# A nanobody against the toxin RelE, residue by residue

A tyrosine on a helix of RelE, a bacterial addiction module toxin, offers a binder both an aromatic ring to lean on and a hydroxyl to hydrogen-bond with. Positively charged side chains share its helix, and a strand and another helix complete the site.

The target sequence: MYELRYSNQFKRQYKKLRCSGRKRIVNELSAVVSLLAKGAVLPDKYHNHKLTGDLKNCWECHIAPDWLLFYKIYGDIVVLELVAMGSHGNLFK

The starting binder, a 115-residue nanobody: EVQLVESGGGLVQTGDSLRLSCAASGSVTDIDEMAWFRQAPGKQRELVARVNFRGSTEYADFAKVRFTISRDTAKQTVYLQMSSLRPEDTAVYYCAVVYFGAKYWGQGTQVTVSS

Backbone model:
């Protein structure tokens, strides 16, 4: 079991997504977040993979073609970041 | 982290009313959805009612007439008003919330309805 933490960008993007009327994508995000909290293996359709380079211990998965979820694991805490395709910014700020 | 505290359960007689309440602890805001589920012994947990961030509600068929869900946004508290209780309403009632996509559960409160 993991404790979830949400970046400020995650909160902003989630509110946009929630208000967009794209209910299927909100449901997919909720399913992935629930599995991460349990420490469960994500289904293949989310294309979960560990990032390389400067983003140590960071993972990426695809909620939808236009929405990515990034997360970092620190002990029993998972920090979540949500990115809409075409948006720019530093992860986990 | 969201922690949920249910209260209001107990032993009542057929025809009685009960009001369940559930408060989300911590300084949480922007809760997407608050809901009540129930689980009778040997049965699967089932939805009773939910209310989303826009105030829209959904009820299970068995609850549509006799139960009312409401929320107090200032207290981040959800209520379930149960009327005309029947023995088949006997179950553990669980509060659940959706907060930024994650679902959080309370420990449950027992409701027992005697004949």
């Amino acid at each position: 079991m993991y404790e979830l933490r949400y970046s400020n960008q995650f909160k902003r993007q989630y509110k946009k997504l929630r208000c967009s009327g794209r209910k299927r994508i909100v449901n997919e995000l909720s399913a992935v977040v629930s599995l991460l909290a349990k420490g469960a293996v994500l289904p293949d359709k989310y294309h979960n993979h560990k990032l390389t380079g400067d983003l140590k211990n960071c993972w990426e998965c695809h909620i939808a073609p236009d929405w990515l979820l990034f997360y970092k694991i620190y002990g029993d805490i998972v920090v979540l970041e949500l990115v809409a395709m075409g948006s720019h910014g530093n992860l986990f700020k | 982290e969201v922690q949920l505290v249910e209260s209001g359960g107990g032993l009542v007689q057929t025809g009685d009313s009960l009001r369940l309440s559930c408060a989300a602890s911590g300084s949480v805001t922007d809760i997407d959805e608050m809901a009540w589920f129930r689980q009778a012994p040997g049965k699967q947990r089932e939805l009773v009612a939910r209310v989303n961030f826009r105030g829209s509600t959904e009820y299970a068929d068995f609850a549509k007439v006799r139960f009312t869900i409401s929320r107090d946004t200032a207290k981040q508290t959800v209520y379930l008003q149960m009327s005309s209780l029947r023995p088949e309403d006997t179950a553990v009632y669980y509060c659940a919330v959706v907060y930024f996509g994650a679902k959080y559960w309370g420990q449950g409160t027992q409701v027992t309805v005697s004949s």

Numbering runs sequentially along each chain, with no antibody scheme. Every structure and every effect on binding here comes from computation, not from an experiment.

That tyrosine is the target's Tyr14. At the start, the nanobody meets it with Asp32 from the CDR1 loop and with Phe100 and Gly101 from CDR3, while Phe53 in CDR2 rests against the target's Arg18. Each mutant is compared with the parent sequence, meaning the best design so far.

## CDR1, CDR2 and the charged helix

Does D32V, in the binder's CDR1, do anything to binding at all?

Result: Yes, it greatly weakens predicted binding. Asp32 lies against the target's Tyr14, hydrogen-bonds to it and forms a salt bridge with the target's Arg18. Valine's hydrocarbon side chain can supply neither polar interaction, which may be why the mutant has no reliable placement on RelE.

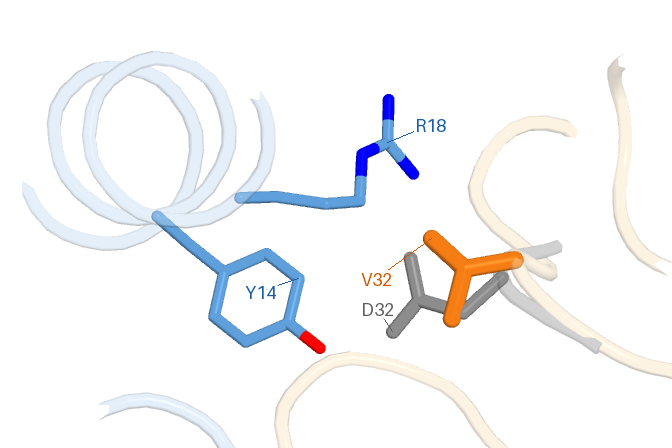
D32V laid onto the parent's pose, with the old side chain in gray, the new one in orange and the target's Tyr14 and Arg18 in blue. Each close-up shows one of several predicted models, with close polar atoms joined by dashes; the text goes by what most predictions agree on, which may be fewer bonds.

Is D32S, at the same position, a favourable change for binding the target?

Result: No, it is predicted to be strongly unfavourable. Serine can hydrogen-bond, but it is shorter than aspartate and has no charge to pair with the target's Arg18. No trustworthy complex emerges, suggesting that polarity alone is not enough here.

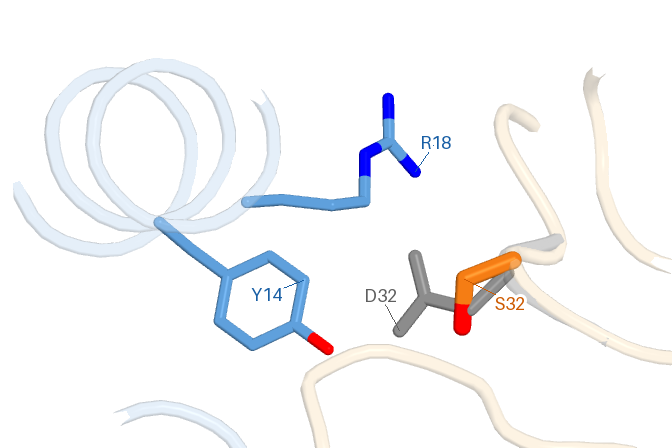
D32S laid onto the parent's pose, beside the target's Tyr14 and Arg18.

Where does the CDR1 mutant D30Y land relative to the parent sequence?

Result: Far below it in predicted binding. The binder's Asp30 rests on the target's Lys15, forms a salt bridge with it and has a backbone hydrogen bond to the target's Arg18. With tyrosine, the docking becomes uncertain. A bulky neutral ring probably suits this positive patch less well than a small acid does.

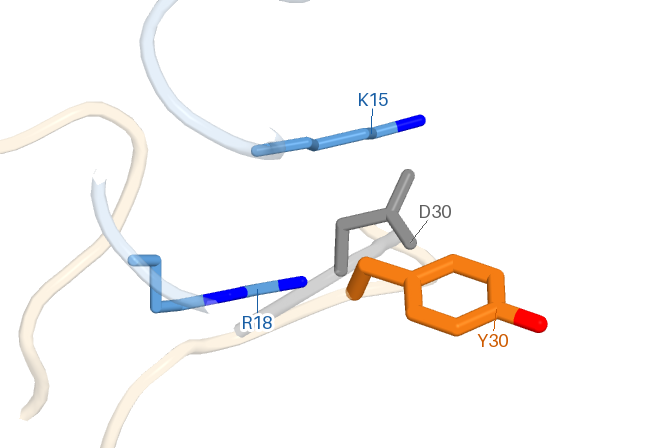
D30Y superimposed on the parent's pose, with the target's Lys15 and Arg18.

Does F53L, in CDR2, make any difference to binding?

Result: Yes, modelled binding is much weaker. The binder's Phe53 lies against the target's Arg18, and aromatic rings are often good partners for arginine's flat, charged end. Leucine has no ring, and the mutant finds no convincing position. This parent may depend on that contact, though an uncertain structure cannot establish it.

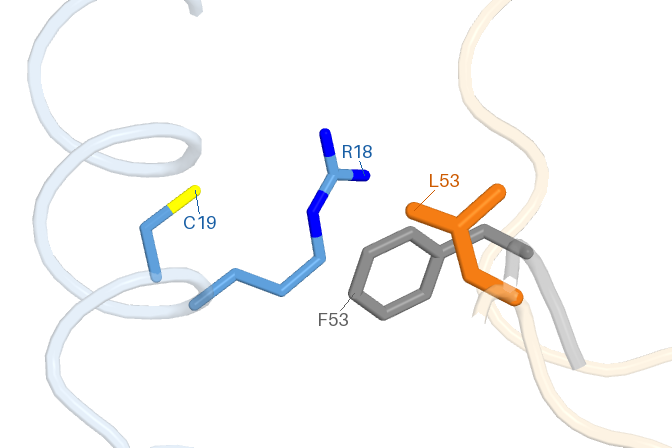
F53L beside the target's Arg18 and Cys19.

## CDR3 and CDR1 around the target's aromatic residues

Could F100M, in CDR3, be a favourable change?

Result: Yes, it is predicted to be favourable, and it joins the parent sequence. Methionine touches the target's Tyr6, Phe10, Lys11 and Tyr14, just as phenylalanine does, so the contacts alone do not explain the gain. A slimmer hydrophobic side chain may fit more comfortably among the target's rings.

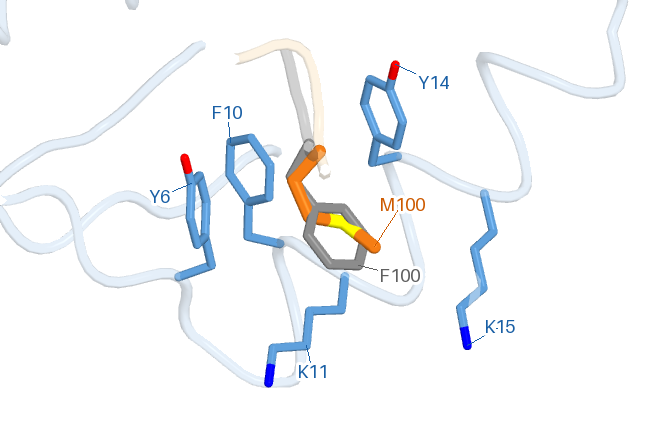
F100M among the target's Tyr6, Phe10, Lys11, Tyr14 and Lys15.

Where does the neighbouring change Y99H land relative to this new parent?

Result: Far below it, by the prediction. The binder's Tyr99 leans on the target's Tyr6, whereas the histidine mutant cannot be placed with confidence. Histidine's smaller, more polar ring plausibly covers this aromatic surface less well.

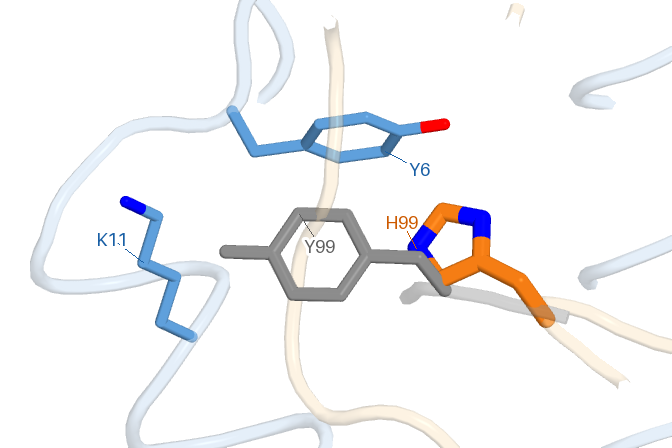
Y99H near the target's Tyr6 and Lys11.

Does D30Y affect binding now that the parent carries Met100?

Result: Yes, it again weakens predicted binding sharply. The change removes the acid that pairs with the target's Lys15, and once more there is no dependable bound structure. Methionine in CDR3 evidently does not make up for it.

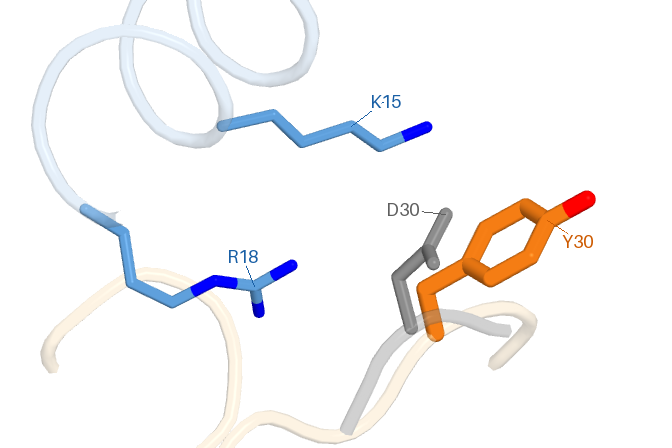
D30Y laid onto the Met100 parent's pose, with the target's Lys15 and Arg18.

Is G101L, in CDR3, favourable for binding RelE?

Result: No, it is computed to be very unfavourable. The binder's Gly101 uses its backbone to hydrogen-bond with the target's Tyr14 and Ser30. The leucine mutant has no well-defined docking, perhaps because a large branched side chain crowds a place where the loop runs close to the target.

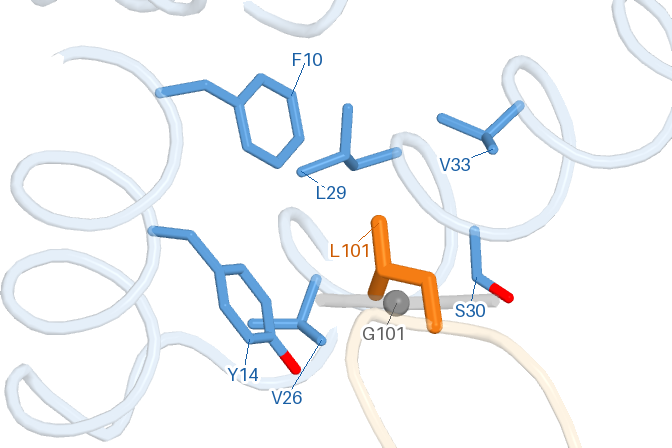
G101L with the target's Phe10, Tyr14, Val26, Leu29, Ser30 and Val33.

How does I31F, in CDR1, compare with the parent sequence?

Result: It lands above it in predicted binding and is carried forward. Isoleucine and phenylalanine each only graze the target's Arg18, and the differences appear elsewhere. The binder's Ser27 gains a backbone hydrogen bond to the target's Lys11, while its Val28 and Tyr99 gain contact with the target's Tyr6 and Tyr14, respectively.

In exchange, the binder's Asp30 loses its packing and salt bridge with the target's Lys15, and Met100 loses touch with the target's Lys11. The new ring seems to act indirectly, by altering how the loops sit.

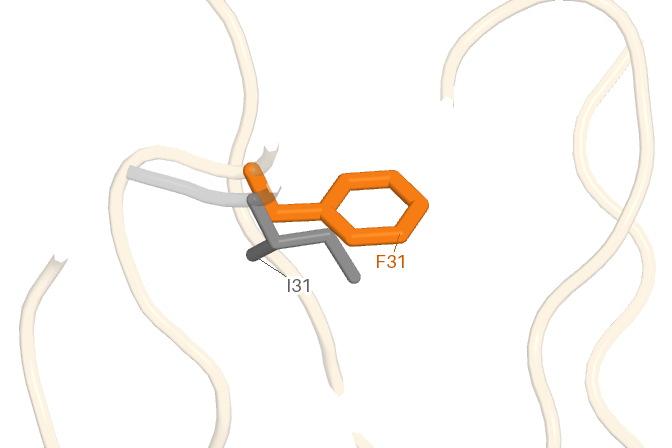
I31F, with no target residue close enough to be drawn.

Does M100V do anything to binding?

Result: Yes, it strengthens predicted binding, and valine replaces methionine in the parent sequence. In the Phe31 design, Met100 touches the target's Tyr6, Phe10, Tyr14, Leu29, Ser30 and Val33. Valine keeps all of these except Ser30. Since it adds no partners, the benefit may come from a compact shape that fits this greasy pocket and has less flexibility to lose on binding.

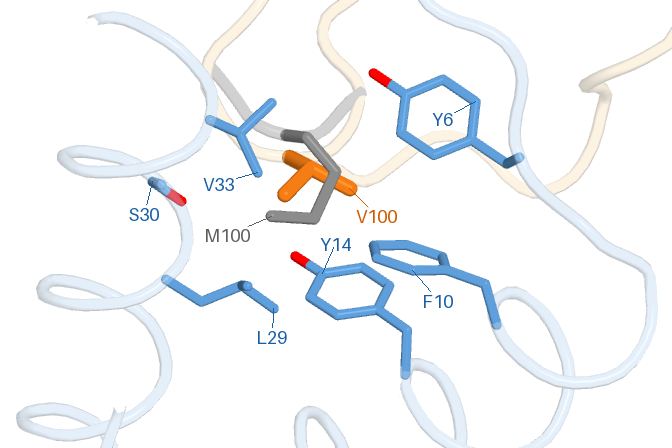
M100V among the target's Tyr6, Phe10, Tyr14, Leu29, Ser30 and Val33.

With Phe31 and Val100 in place, is D32M a favourable change?

Result: No, the prediction is heavily against it. The binder's Asp32 still hydrogen-bonds to the target's Tyr14 and pairs with its Arg18, and methionine leaves no credible complex. Valine, serine and methionine differ in size and polarity but all fare badly, which points to the missing carboxylate.

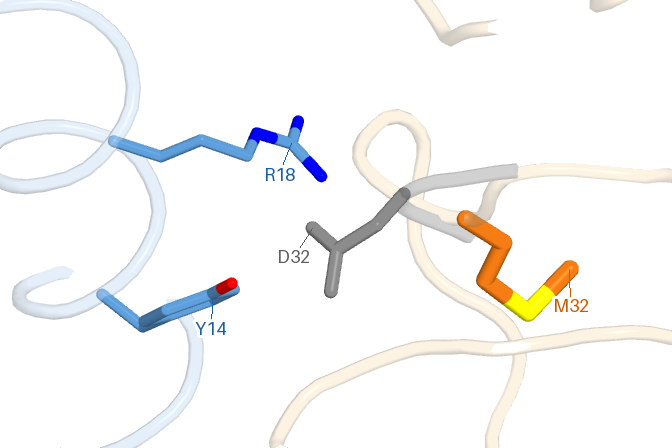
D32M laid onto the parent's pose, next to the target's Tyr14 and Arg18.

Where does the CDR3 mutant Y99W land relative to the parent?

Result: Below it in modelled binding. Tryptophan keeps tyrosine's contacts with the target's Tyr6 and Tyr14 and also reaches its Lys11. The binder's Asp30 regains the salt bridge to the target's Lys15, and the binder's Arg54 hydrogen-bonds to the backbone of the target's Cys19. These gains do not explain the decline, a reminder that extra contacts need not mean a better fit.

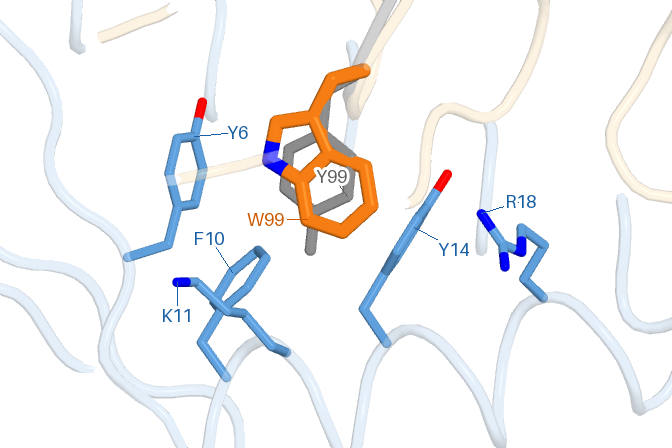
Y99W with the target's Tyr6, Phe10, Lys11, Tyr14 and Arg18.

Does Y99H alter binding in the current parent?

Result: Yes, it is expected to weaken it severely. Histidine stays against the target's Tyr6 but loses its Tyr14, and the binder's Asp30 gives up its backbone hydrogen bond to the target's Arg18. With both a smaller and a larger ring doing worse, tyrosine appears well matched to this space.

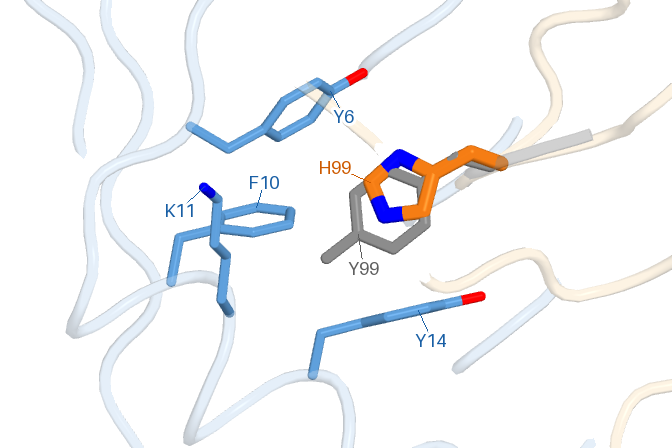
Y99H with the target's Tyr6, Phe10, Lys11 and Tyr14.

## Around the rim of the pocket

Would S27K, in CDR1, count as a favourable change?

Result: It is predicted to be neutral, neither favourable nor harmful, so serine stays. The hydrogen bond from this position to the target's Lys11 uses the binder's backbone, and lysine preserves it. That is probably why a longer, charged side chain matters so little.

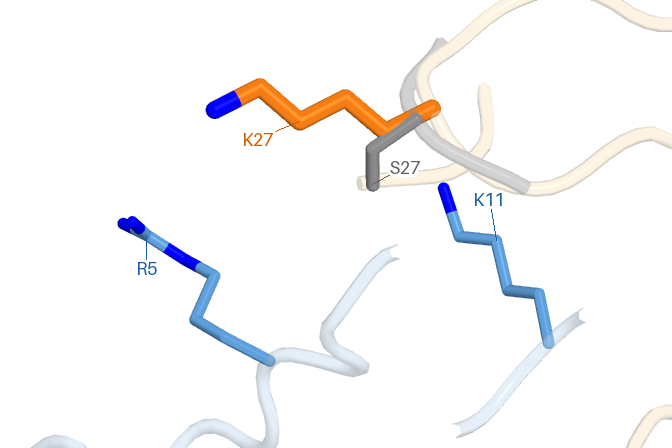
S27K near the target's Arg5 and Lys11.

Where does G101S, in CDR3, stand against the parent sequence?

Result: On par in predicted binding, and glycine is kept. In this parent, Gly101 only brushes the target's Ser30. Serine sits against the target's Ser30 and Ser34 and hydrogen-bonds to the latter's backbone. Next door, the binder's Val100 gains a backbone hydrogen bond to Ser30 but loses contact with the target's Leu29. The polar gains and the hydrophobic loss may cancel.

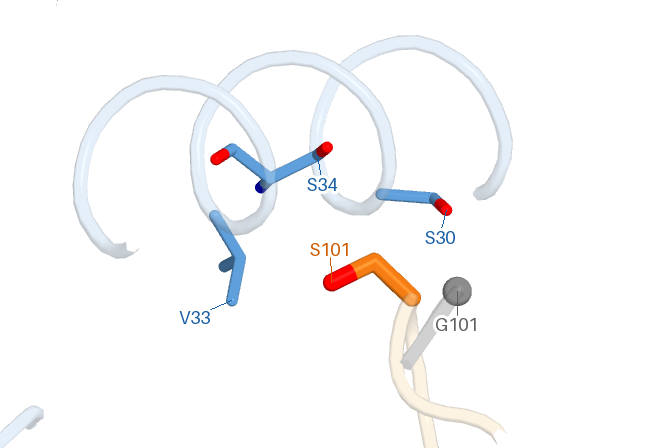
G101S beside the target's Ser30, Val33 and Ser34.

Does F53M, in CDR2, have any effect on binding?

Result: Yes, it weakens computed binding. Methionine rests on the target's Arg18 as phenylalanine does, and the binder's Tyr104 gains a hydrogen bond to the target's Tyr6. Nothing in these contacts accounts for the drop.

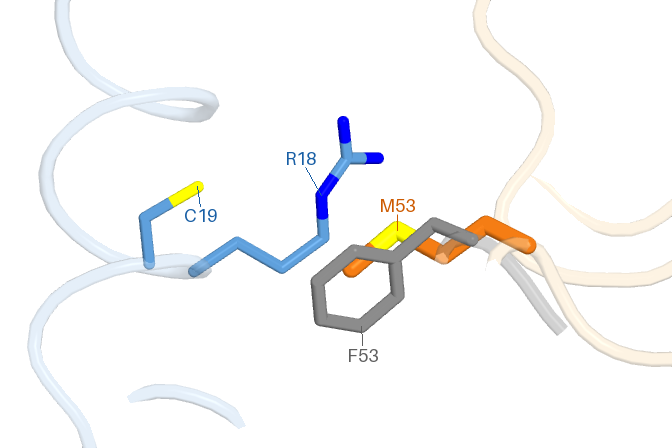
F53M beside the target's Arg18 and Cys19.

Is F53L favourable in the parent that carries Phe31 and Val100?

Result: It is neutral in the prediction, and phenylalanine remains. Leucine makes only glancing contact with the target's Arg18, while the binder's Tyr104 again picks up a hydrogen bond to the target's Tyr6. The same change is very damaging in the starting design, so a ring is not always required here. The changes in the other loops may have reduced the reliance on CDR2.

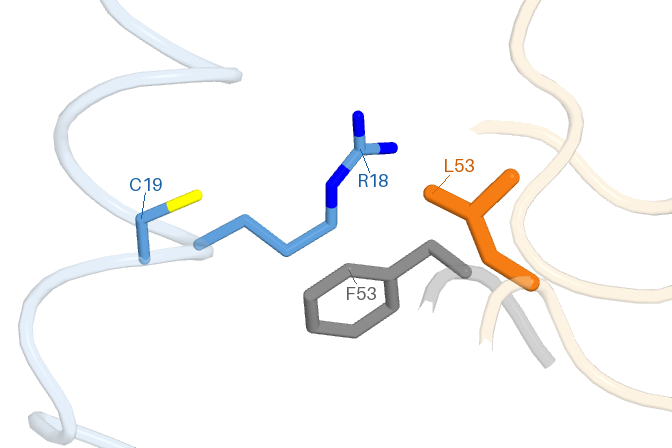
F53L in the Phe31 and Val100 design, with the target's Arg18 and Cys19.

Where does the CDR3 mutant A102I land relative to the parent sequence?

Result: Above it in predicted binding, and the change is kept. The binder's Ala102 has no consistent contact with RelE, whereas isoleucine reaches the target's Leu4 on the strand and its Val33 and Ser34 on a helix. The larger hydrophobic side chain likely extends the patch that Val100 already covers.

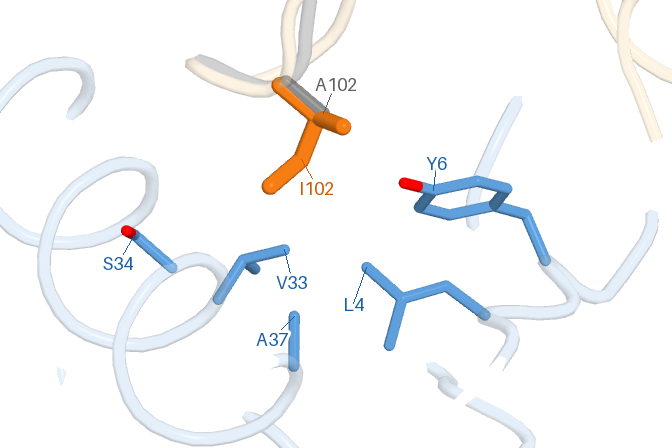
A102I with the target's Leu4, Tyr6, Val33, Ser34 and Ala37.

## The whole interface

The best design overall combines I31F, F100V (by way of methionine) and A102I. Its predicted binding is far better than that of the starting nanobody, and its interface is modelled with confidence.

Its sequence: EVQLVESGGGLVQTGDSLRLSCAASGSVTDFDEMAWFRQAPGKQRELVARVNFRGSTEYADFAKVRFTISRDTAKQTVYLQMSSLRPEDTAVYYCAVVYVGIKYWGQGTQVTVSS

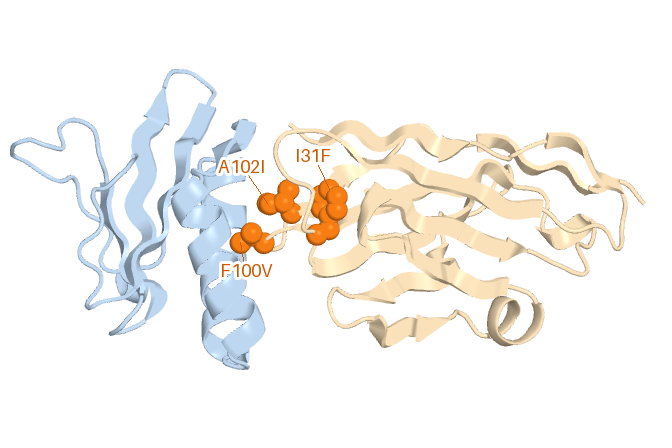
The whole final complex, with RelE in pale blue, the nanobody in pale orange and the side chains that differ from the start as orange spheres.

What does RelE want from a binder? The predictions favour a hydrophobic CDR3 with well-matched shapes. Tyr99 spans the target's Tyr6, Phe10 and Tyr14, compact Val100 fits against the target's Phe10, Tyr14, Leu29 and Val33, and Ile102 carries the contact out to the target's Leu4. Binder position 101 seems best kept small, as glycine or serine.

Facing the charged helix, they favour acids. The binder's Asp32 hydrogen-bonds to the target's Tyr14, and in the best design both Asp32 and Asp30 form salt bridges with the target's Arg18. Phenylalanine at binder position 31 helps, apparently indirectly. Phenylalanine is also the safest choice at 53, where leucine is tolerated only in the later background, while position 27 accepts serine or lysine.

The predictions argue against removing the binder's acid at 32, or placing tyrosine at 30, methionine at 53, histidine or tryptophan at 99, or leucine at 101.